# A helical minibinder against a tail assembly protein

The starting design was a 65-residue minibinder with two helices joined by a short loop, modelled against a largely helical surface of a tail assembly protein.

Target sequence: MSVVVIQSNNIIPIDFGQFELQFQISDDNLVKREEHLNAVMDVGDKAKELKDSESLPLVKEVCQKAFDDLFGPEAFEKVYALSGNSAMETASMLLQALNGVIIEYRKRVEASNDSFTKYLK

Starting binder: MPSRRPSRSRKIALLDELFRLIREAFRALDDPDSEDAEEVLERIIAKLEELLPIYRRVFEEEEEE

In silico complex, binder last:
Amino acid sequence: MSVVVIQSNNIIPIDFGQFELQFQISDDNLVKREEHLNAVMDVGDKAKELKDSESLPLVKEVCQKAFDDLFGPEAFEKVYALSGNSAMETASMLLQALNGVIIEYRKRVEASNDSFTKYLK
Amino acid sequence: MPSRRPSRSRKIALLDELFRLIREAFRALDDPDSEDAEEVLERIIAKLEELLPIYRRVFEEEEEE
Repeated sequence: MSVVVIQSNNIIPIDFGQFELQFQISDDNLVKREEHLNAVMDVGDKAKELKDSESLPLVKEVCQKAFDDLFGPEAFEKVYALSGNSAMETASMLLQALNGVIIEYRKRVEASNDSFTKYLK
Repeated sequence: MPSRRPSRSRKIALLDELFRLIREAFRALDDPDSEDAEEVLERIIAKLEELLPIYRRVFEEEEEE
């Protein structure tokens, strides 16, 4: 006897052309990531004291934490290399990937709600 | 009108804006069911794409030097 647990697509693939990253839908990926990144990004006032040579490494560090936390190890390295080692291009790709994750996540939540509604009736 | 000397102050302002955009995008991800989340993120991406050539000029010159 087995209980079939329908593991609906808990993975959102994001296509970068030369490779694909996978976002795993989980409470950890949706909740704790912002807290971690807020601690890093609250250095905005402290960034005003940084040397010019330190500003791009900070952008790079934020992008690395974001990509690797969202998509797993080595995710940032692949995107950064694709970007031509540009922290700013990588940040643009990060924002585009987040948009894709949000669009697909909402689409799946809507589908799940429709299924539950039908079942409960 | 940027000059060679004030580029540090302009770089800091651009970084501050970039970090705010990233933070707002992650807030949208944290509450993706919000009706505003997708619209806000699309607006953020459009703004970043407008600024990206400026970011490249300001920071790309620094990297080459």

On the binder's first helix, L18, F19, I22, F26 and L29 met mostly nonpolar target side chains, while R8 paired with target D52. The loop reached target R106, and the second helix ran along the target from there to M88. All structures and binding outcomes described here were computed, not measured. Each new design carried mutations in the parent, the best binder up to that point, and was compared with it.

## 1. Positions 26, 29 and 45

Together, F26Y, L29A and I45L were predicted to diminish binding. The parent's F26 lay among target L37, A66, L70 and L98, and its L29 touched target I102. A hydroxyl in greasy surroundings or a shortened side chain could have been costly, but no reliable pose emerged, and I45L may also have contributed.

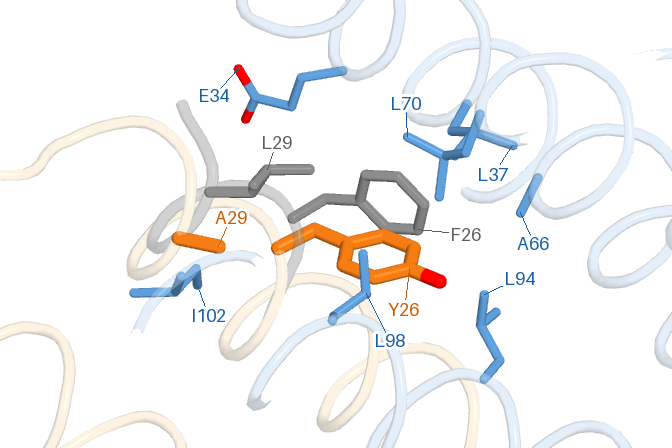
F26Y and L29A overlaid on the parent's pose, with old side chains gray, new ones orange, and target residues including L37, L70 and I102 blue. Dashes in these pictures mark polar contacts in a single prediction; the discussion ignores those that don't recur across predictions.

## 2. Position 11

K11R left predicted binding essentially unchanged. Arginine rested against target D52, which lysine had only grazed, but the closer contact brought no evident benefit and the parent was kept.

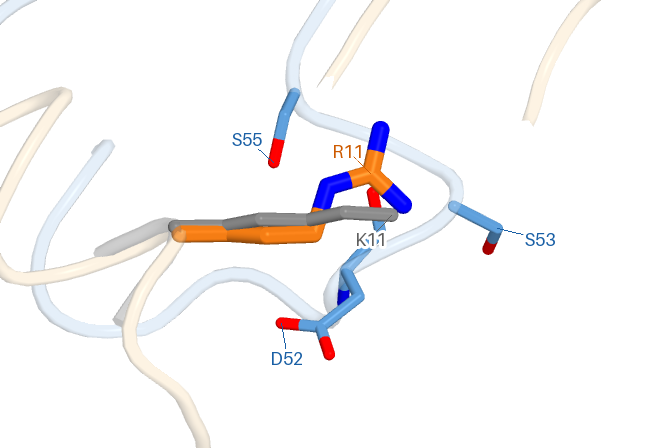
K11R beside target D52, S53 and S55.

## 3. Position 38

The E38D design ranked level with the parent and was not adopted. The shorter acid kept the salt bridge to target R106 but no longer packed against it. Elsewhere, binder R8 lost its bridge to target D52.

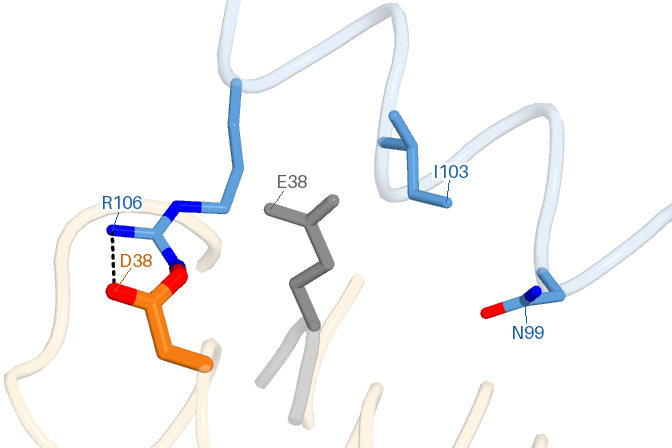
E38D with target N99, I103 and R106.

## 4. Positions 25 and 59

Combining A25L with F59W was computed to be unfavorable. Binder A25 had faced target L98, and binder F59 had rested on target L56 and M88. Either enlargement might have crowded the interface, though the model was too uncertain to tell.

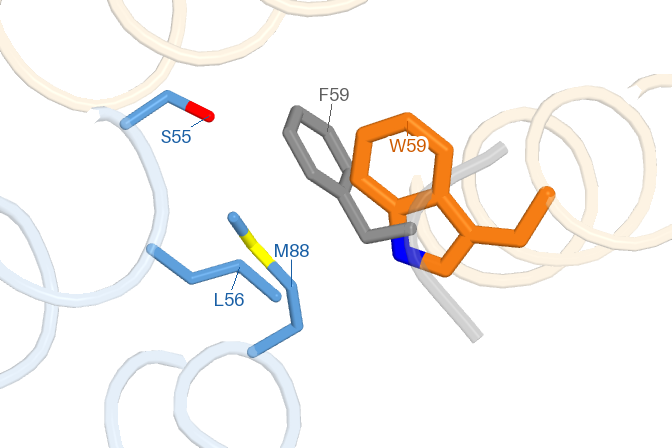
F59W overlaid on the parent's pose near target L56 and M88.

## 5. Positions 25 and 56

A25R with R56W was predicted to destabilize the complex severely. No dependable pose was found. The mutations put a long, charged side chain where alanine had met target L98 and removed the salt-bridge partner of target E89, both plausible penalties.

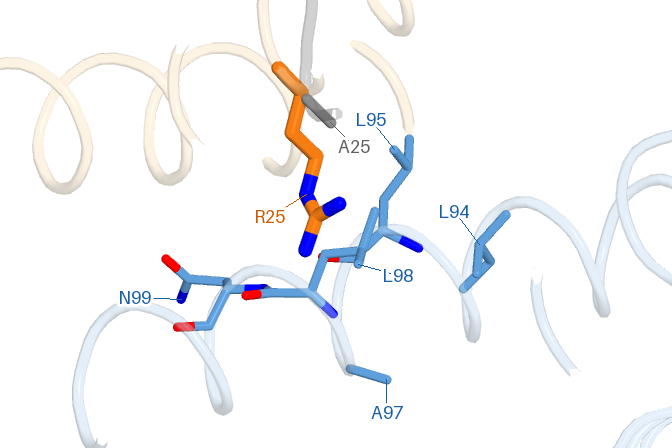
A25R overlaid on the parent's pose near target L95 and L98.

## 6. Positions 18, 27 and 38

A design carrying L18Y, R27N and E38L ranked worse. It could not be placed with confidence. Tyrosine may have been too large for leucine's site between target V59 and A91, while the other mutations removed charges that had paired with target E34 and R106.

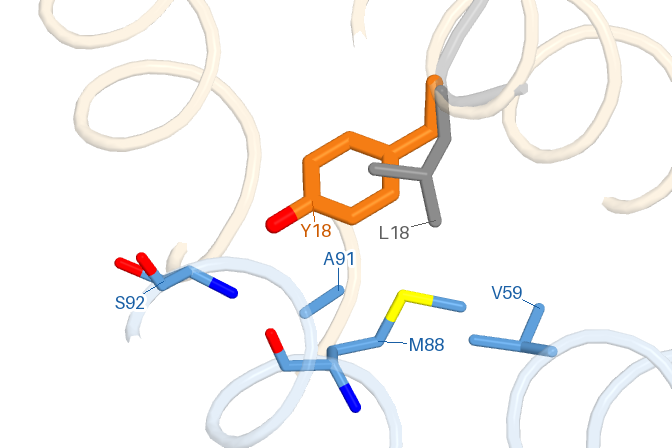
L18Y overlaid on the parent's pose near target V59 and A91.

## 7. Positions 11 and 15

K11H and L15V made little difference to predicted binding. Histidine gained a hydrogen bond to target S55, whereas valine only brushed the serine that leucine had leaned on. Gain and loss may have cancelled, and the parent stayed.

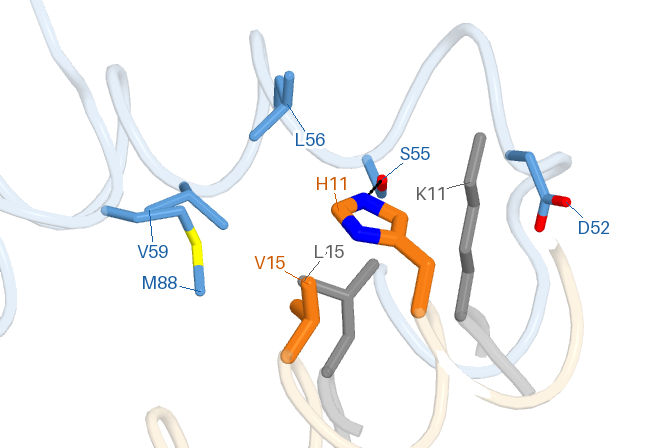
K11H and L15V with target D52, S55 and V59.

## 8. Positions 22, 27 and 41

With I22K, R27H and L41T, the binder was predicted to bind far worse. Its placement was unresolved. The parent's I22 sat among target M41, L94 and L95, where a charge would be hard to accommodate, although the three mutations were not separated.

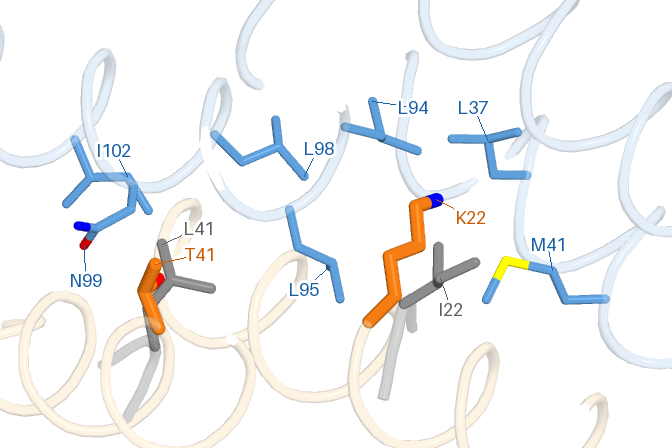
I22K and L41T overlaid on the parent's pose near target M41, L94, L95 and I102.

## 9. Positions 18 and 29

The pair L18I and L29V was predicted to diminish binding. The leucines had reached target V59 and A91, and target L30 and I102, respectively. Both replacements were nonpolar but branched nearer the backbone, so shape may have mattered, though no trustworthy pose confirmed this.

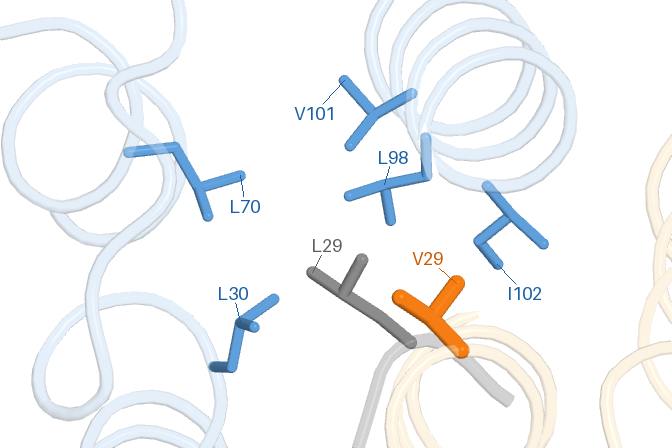
L29V overlaid on the parent's pose near target L30 and I102.

## 10. Position 22

I22W alone was computed to be unfavorable, and left the binding arrangement uncertain. Since tryptophan is also hydrophobic, the likely difficulty was fitting its broad ring into isoleucine's space among target M41, L94 and L95.

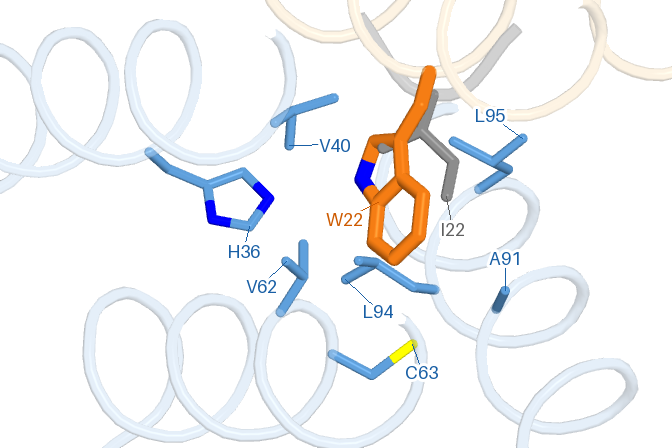
I22W with target V40, V62, L94 and L95.

## 11. Positions 38 and 42

Introducing E38A and E42K gave a design that ranked worse. No convincing pose resulted. Alanine could supply neither glutamate's salt bridge nor its reach along target R106. Binder E42 had no consistent partner, but reversing its charge could also have mattered.

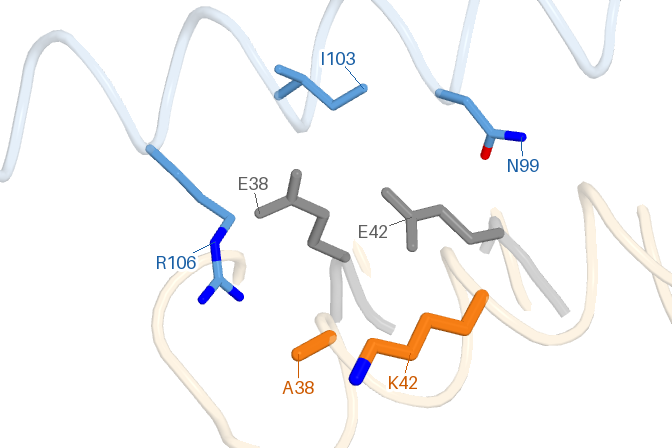
E38A and E42K with target N99, I103 and R106.

## 12. Position 52

L52I was predicted to boost binding, and this design became the parent. The side chain's contact moved from target M88 to S92. Meanwhile, binder A28 reached target I102, and the backbone of binder D33 hydrogen-bonded to target R106. The benefit may have come from this subtle reseating more than from isoleucine's own contact.

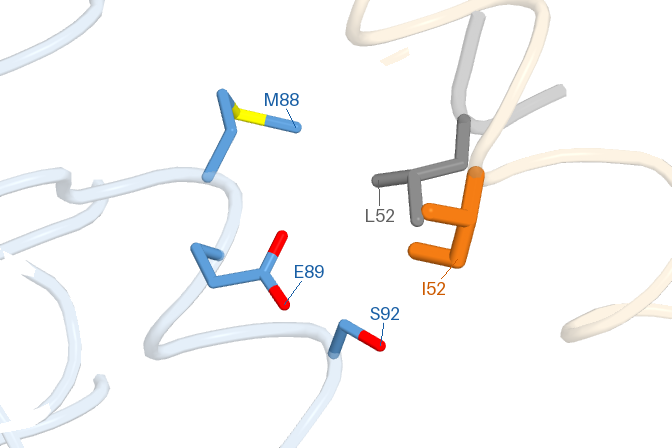
L52I with target M88, E89 and S92.

## 13. Positions 16, 31 and 41

D16Q, D31N and L41T were together predicted to stabilize the complex, and all were carried forward. Aspartate 16 had barely reached target K48, whereas glutamine hydrogen-bonded to the target backbone at G44, D45 and A47. Threonine retained leucine's contacts with target I102 and I103 but not N99, and position 31 still had no lasting partner. The new bonds offered a plausible explanation, though no mutation was tested alone. L41T had also appeared in design 8, so that loss more likely arose from its companions.

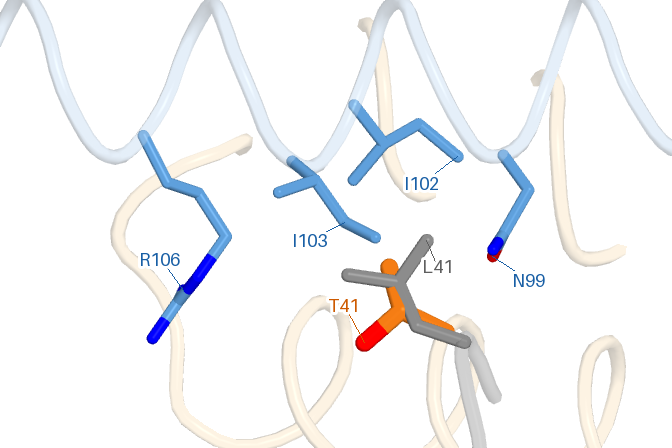
L41T with target N99, I102, I103 and R106.

## 14. Positions 22, 34 and 64

The combination of I22Y, S34Y and E64K ranked far worse, with no credible pose. Binder S34 had bonded to target R106 through its backbone, and binder E64 had no regular contact. Given the I22W result, a ring replacing isoleucine against target M41 and L94 was the leading suspect.

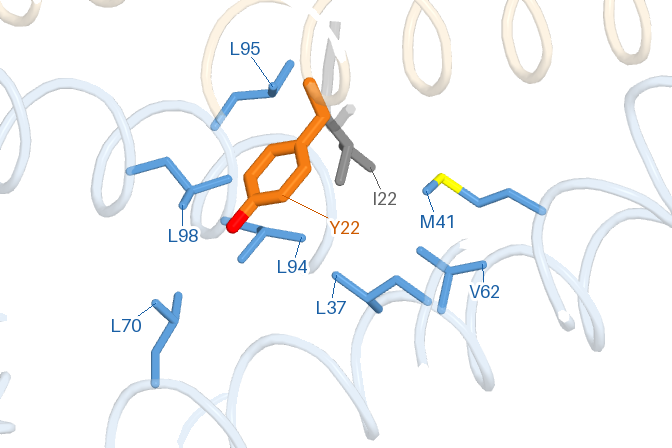
I22Y overlaid on the parent's pose near target M41, L94 and L95.

## 15. Positions 18, 29 and 37

L18E, L29Q and A37M were computed to be strongly unfavorable. The complex was not modelled reliably. Binder L18 had covered target V59, A91 and L95, and binder L29 target V101 and I102. Polar replacements probably suited those surfaces poorly, and methionine added bulk near target R106.

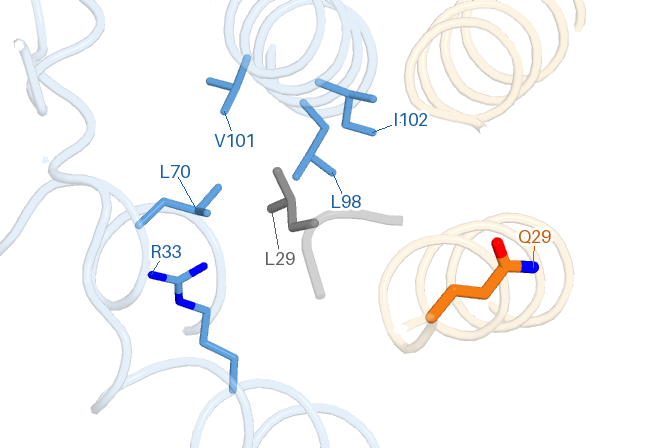
L29Q overlaid on the parent's pose near target V101 and I102.

## 16. Positions 15 and 38

With L15I and E38Y, the design was predicted to bind far better and replaced the parent. The binder shifted, and residue 15 exchanged target G44 and S55 for M88 while keeping V59. Tyrosine gave up glutamate's salt bridge but still lay against target R106 and added a hydrogen bond to target E110. Binder R8 also paired with target D52. Aromatic rings pack well against arginine, which may have helped, but the credit could not be divided between the mutations.

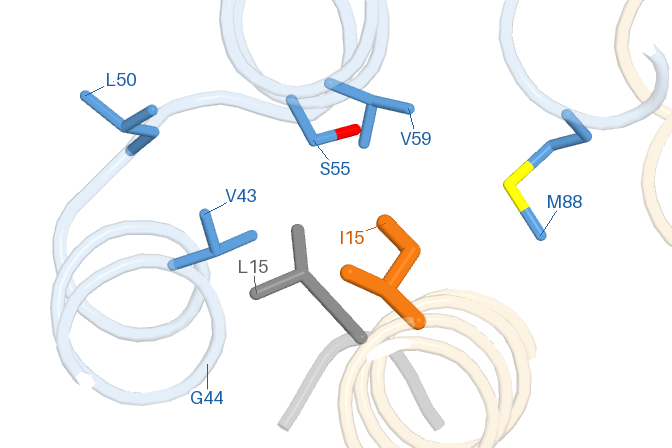
L15I with target G44, S55, V59 and M88.

## 17. Positions 29 and 55

L29I with Y55M was predicted to destabilize the complex. Isoleucine kept leucine's contacts and added target L98. Methionine, however, touched only target M88, losing tyrosine's packing and hydrogen bonds with target E89 and S92. Bonds from binder A37, Y38 and T41 to target R106 or E110 also disappeared, suggesting that the whole second helix had loosened.

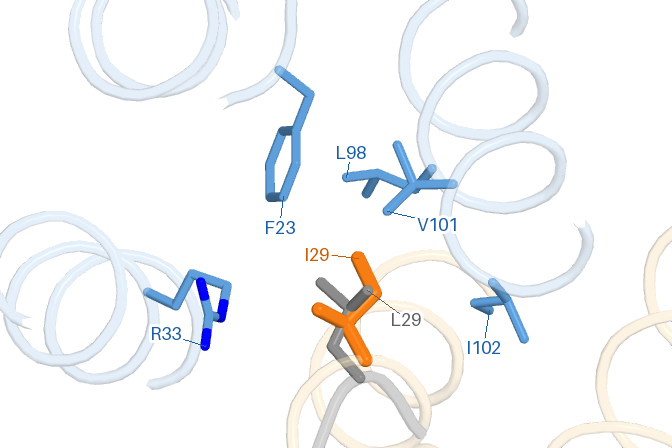
L29I with target R33, L98, V101 and I102.

## 18. Positions 11 and 14

K11R and L14I were predicted to leave binding much as it was, and were not retained. Neither original residue had a stable contact. Arginine formed a salt bridge with target D52 and isoleucine grazed target M88. Binder R8 already engaged that aspartate, perhaps leaving little to gain.

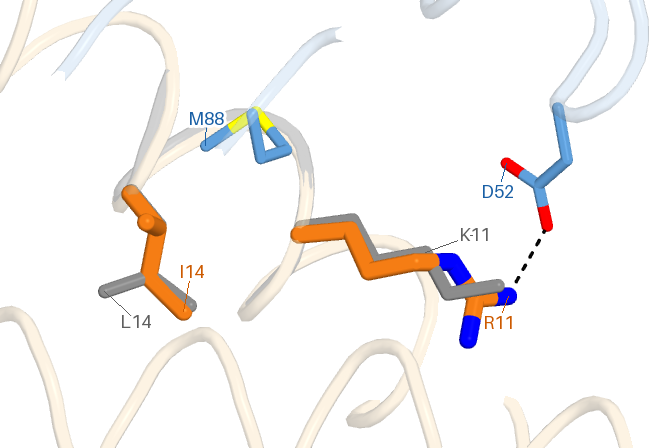
K11R and L14I with target D52 and M88.

## 19. Positions 32 and 37

P32K and A37M were predicted to diminish binding sharply. Lysine lost proline's contacts with target I102 and Y105, and both positions lost their backbone hydrogen bonds to target R106. The binder moved, pulling its L18 away from target A91 and S92. A more flexible loop, a crowded residue 37, or both may have been responsible.

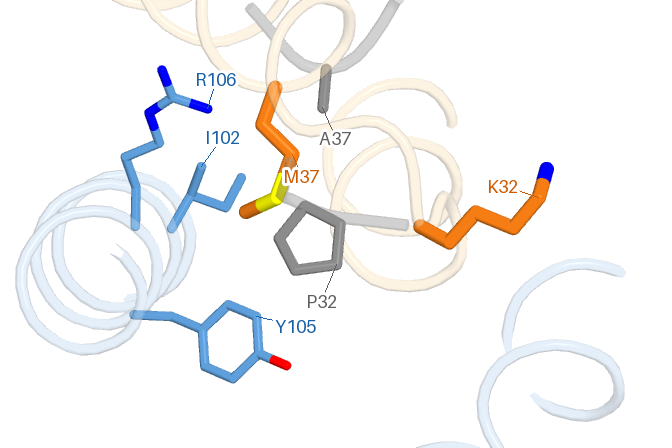
P32K and A37M with target I102, Y105 and R106, the parent overlaid on the new pose.

## The resulting design

Design 16 was the best overall and ranked far better than the start, with a confidently modelled interface. It carried L15I, D16Q, D31N, E38Y, L41T and L52I.

Final binder: MPSRRPSRSRKIALIQELFRLIREAFRALDNPDSEDAYEVTERIIAKLEELIPIYRRVFEEEEEE

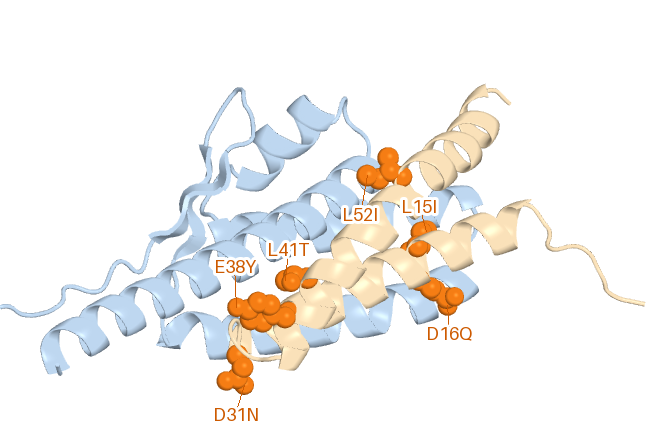
The final complex, with the target pale blue, the binder pale orange and the mutated side chains as orange spheres.

## What the predictions favored

Against this target, the predictions favored a closely fitted hydrophobic face on the binder's first helix. I15, L18, F19, I22, A25, F26 and L29 covered a surface including target V40, V59, A91, L94, L95, L98 and I102. Position 22 gave the clearest evidence for a medium-sized aliphatic side chain. Every design altering binder position 18, 25 or 29 also ranked worse, though always alongside other mutations.

Around target R106, the preferred binder arrangement was proline at 32 and a small alanine at 37, both bonding through the backbone, with threonine at 41 and a tyrosine at 38 able to reach target E110. Further along, isoleucine was favored at binder position 52, although it made no steady contact in the final model. Binder Y55 and R56 supplied polar partners for target S92 and E89, and F59 covered target L56 and M88. On the first helix, binder R8 paired with target D52 and Q16 bonded to the target backbone, while no replacement at position 11 brought a clear gain.

The predictions argued against putting charges or extra bulk into the hydrophobic face, disturbing the loop beside target R106, or giving up the hydrogen bonds of binder Y55.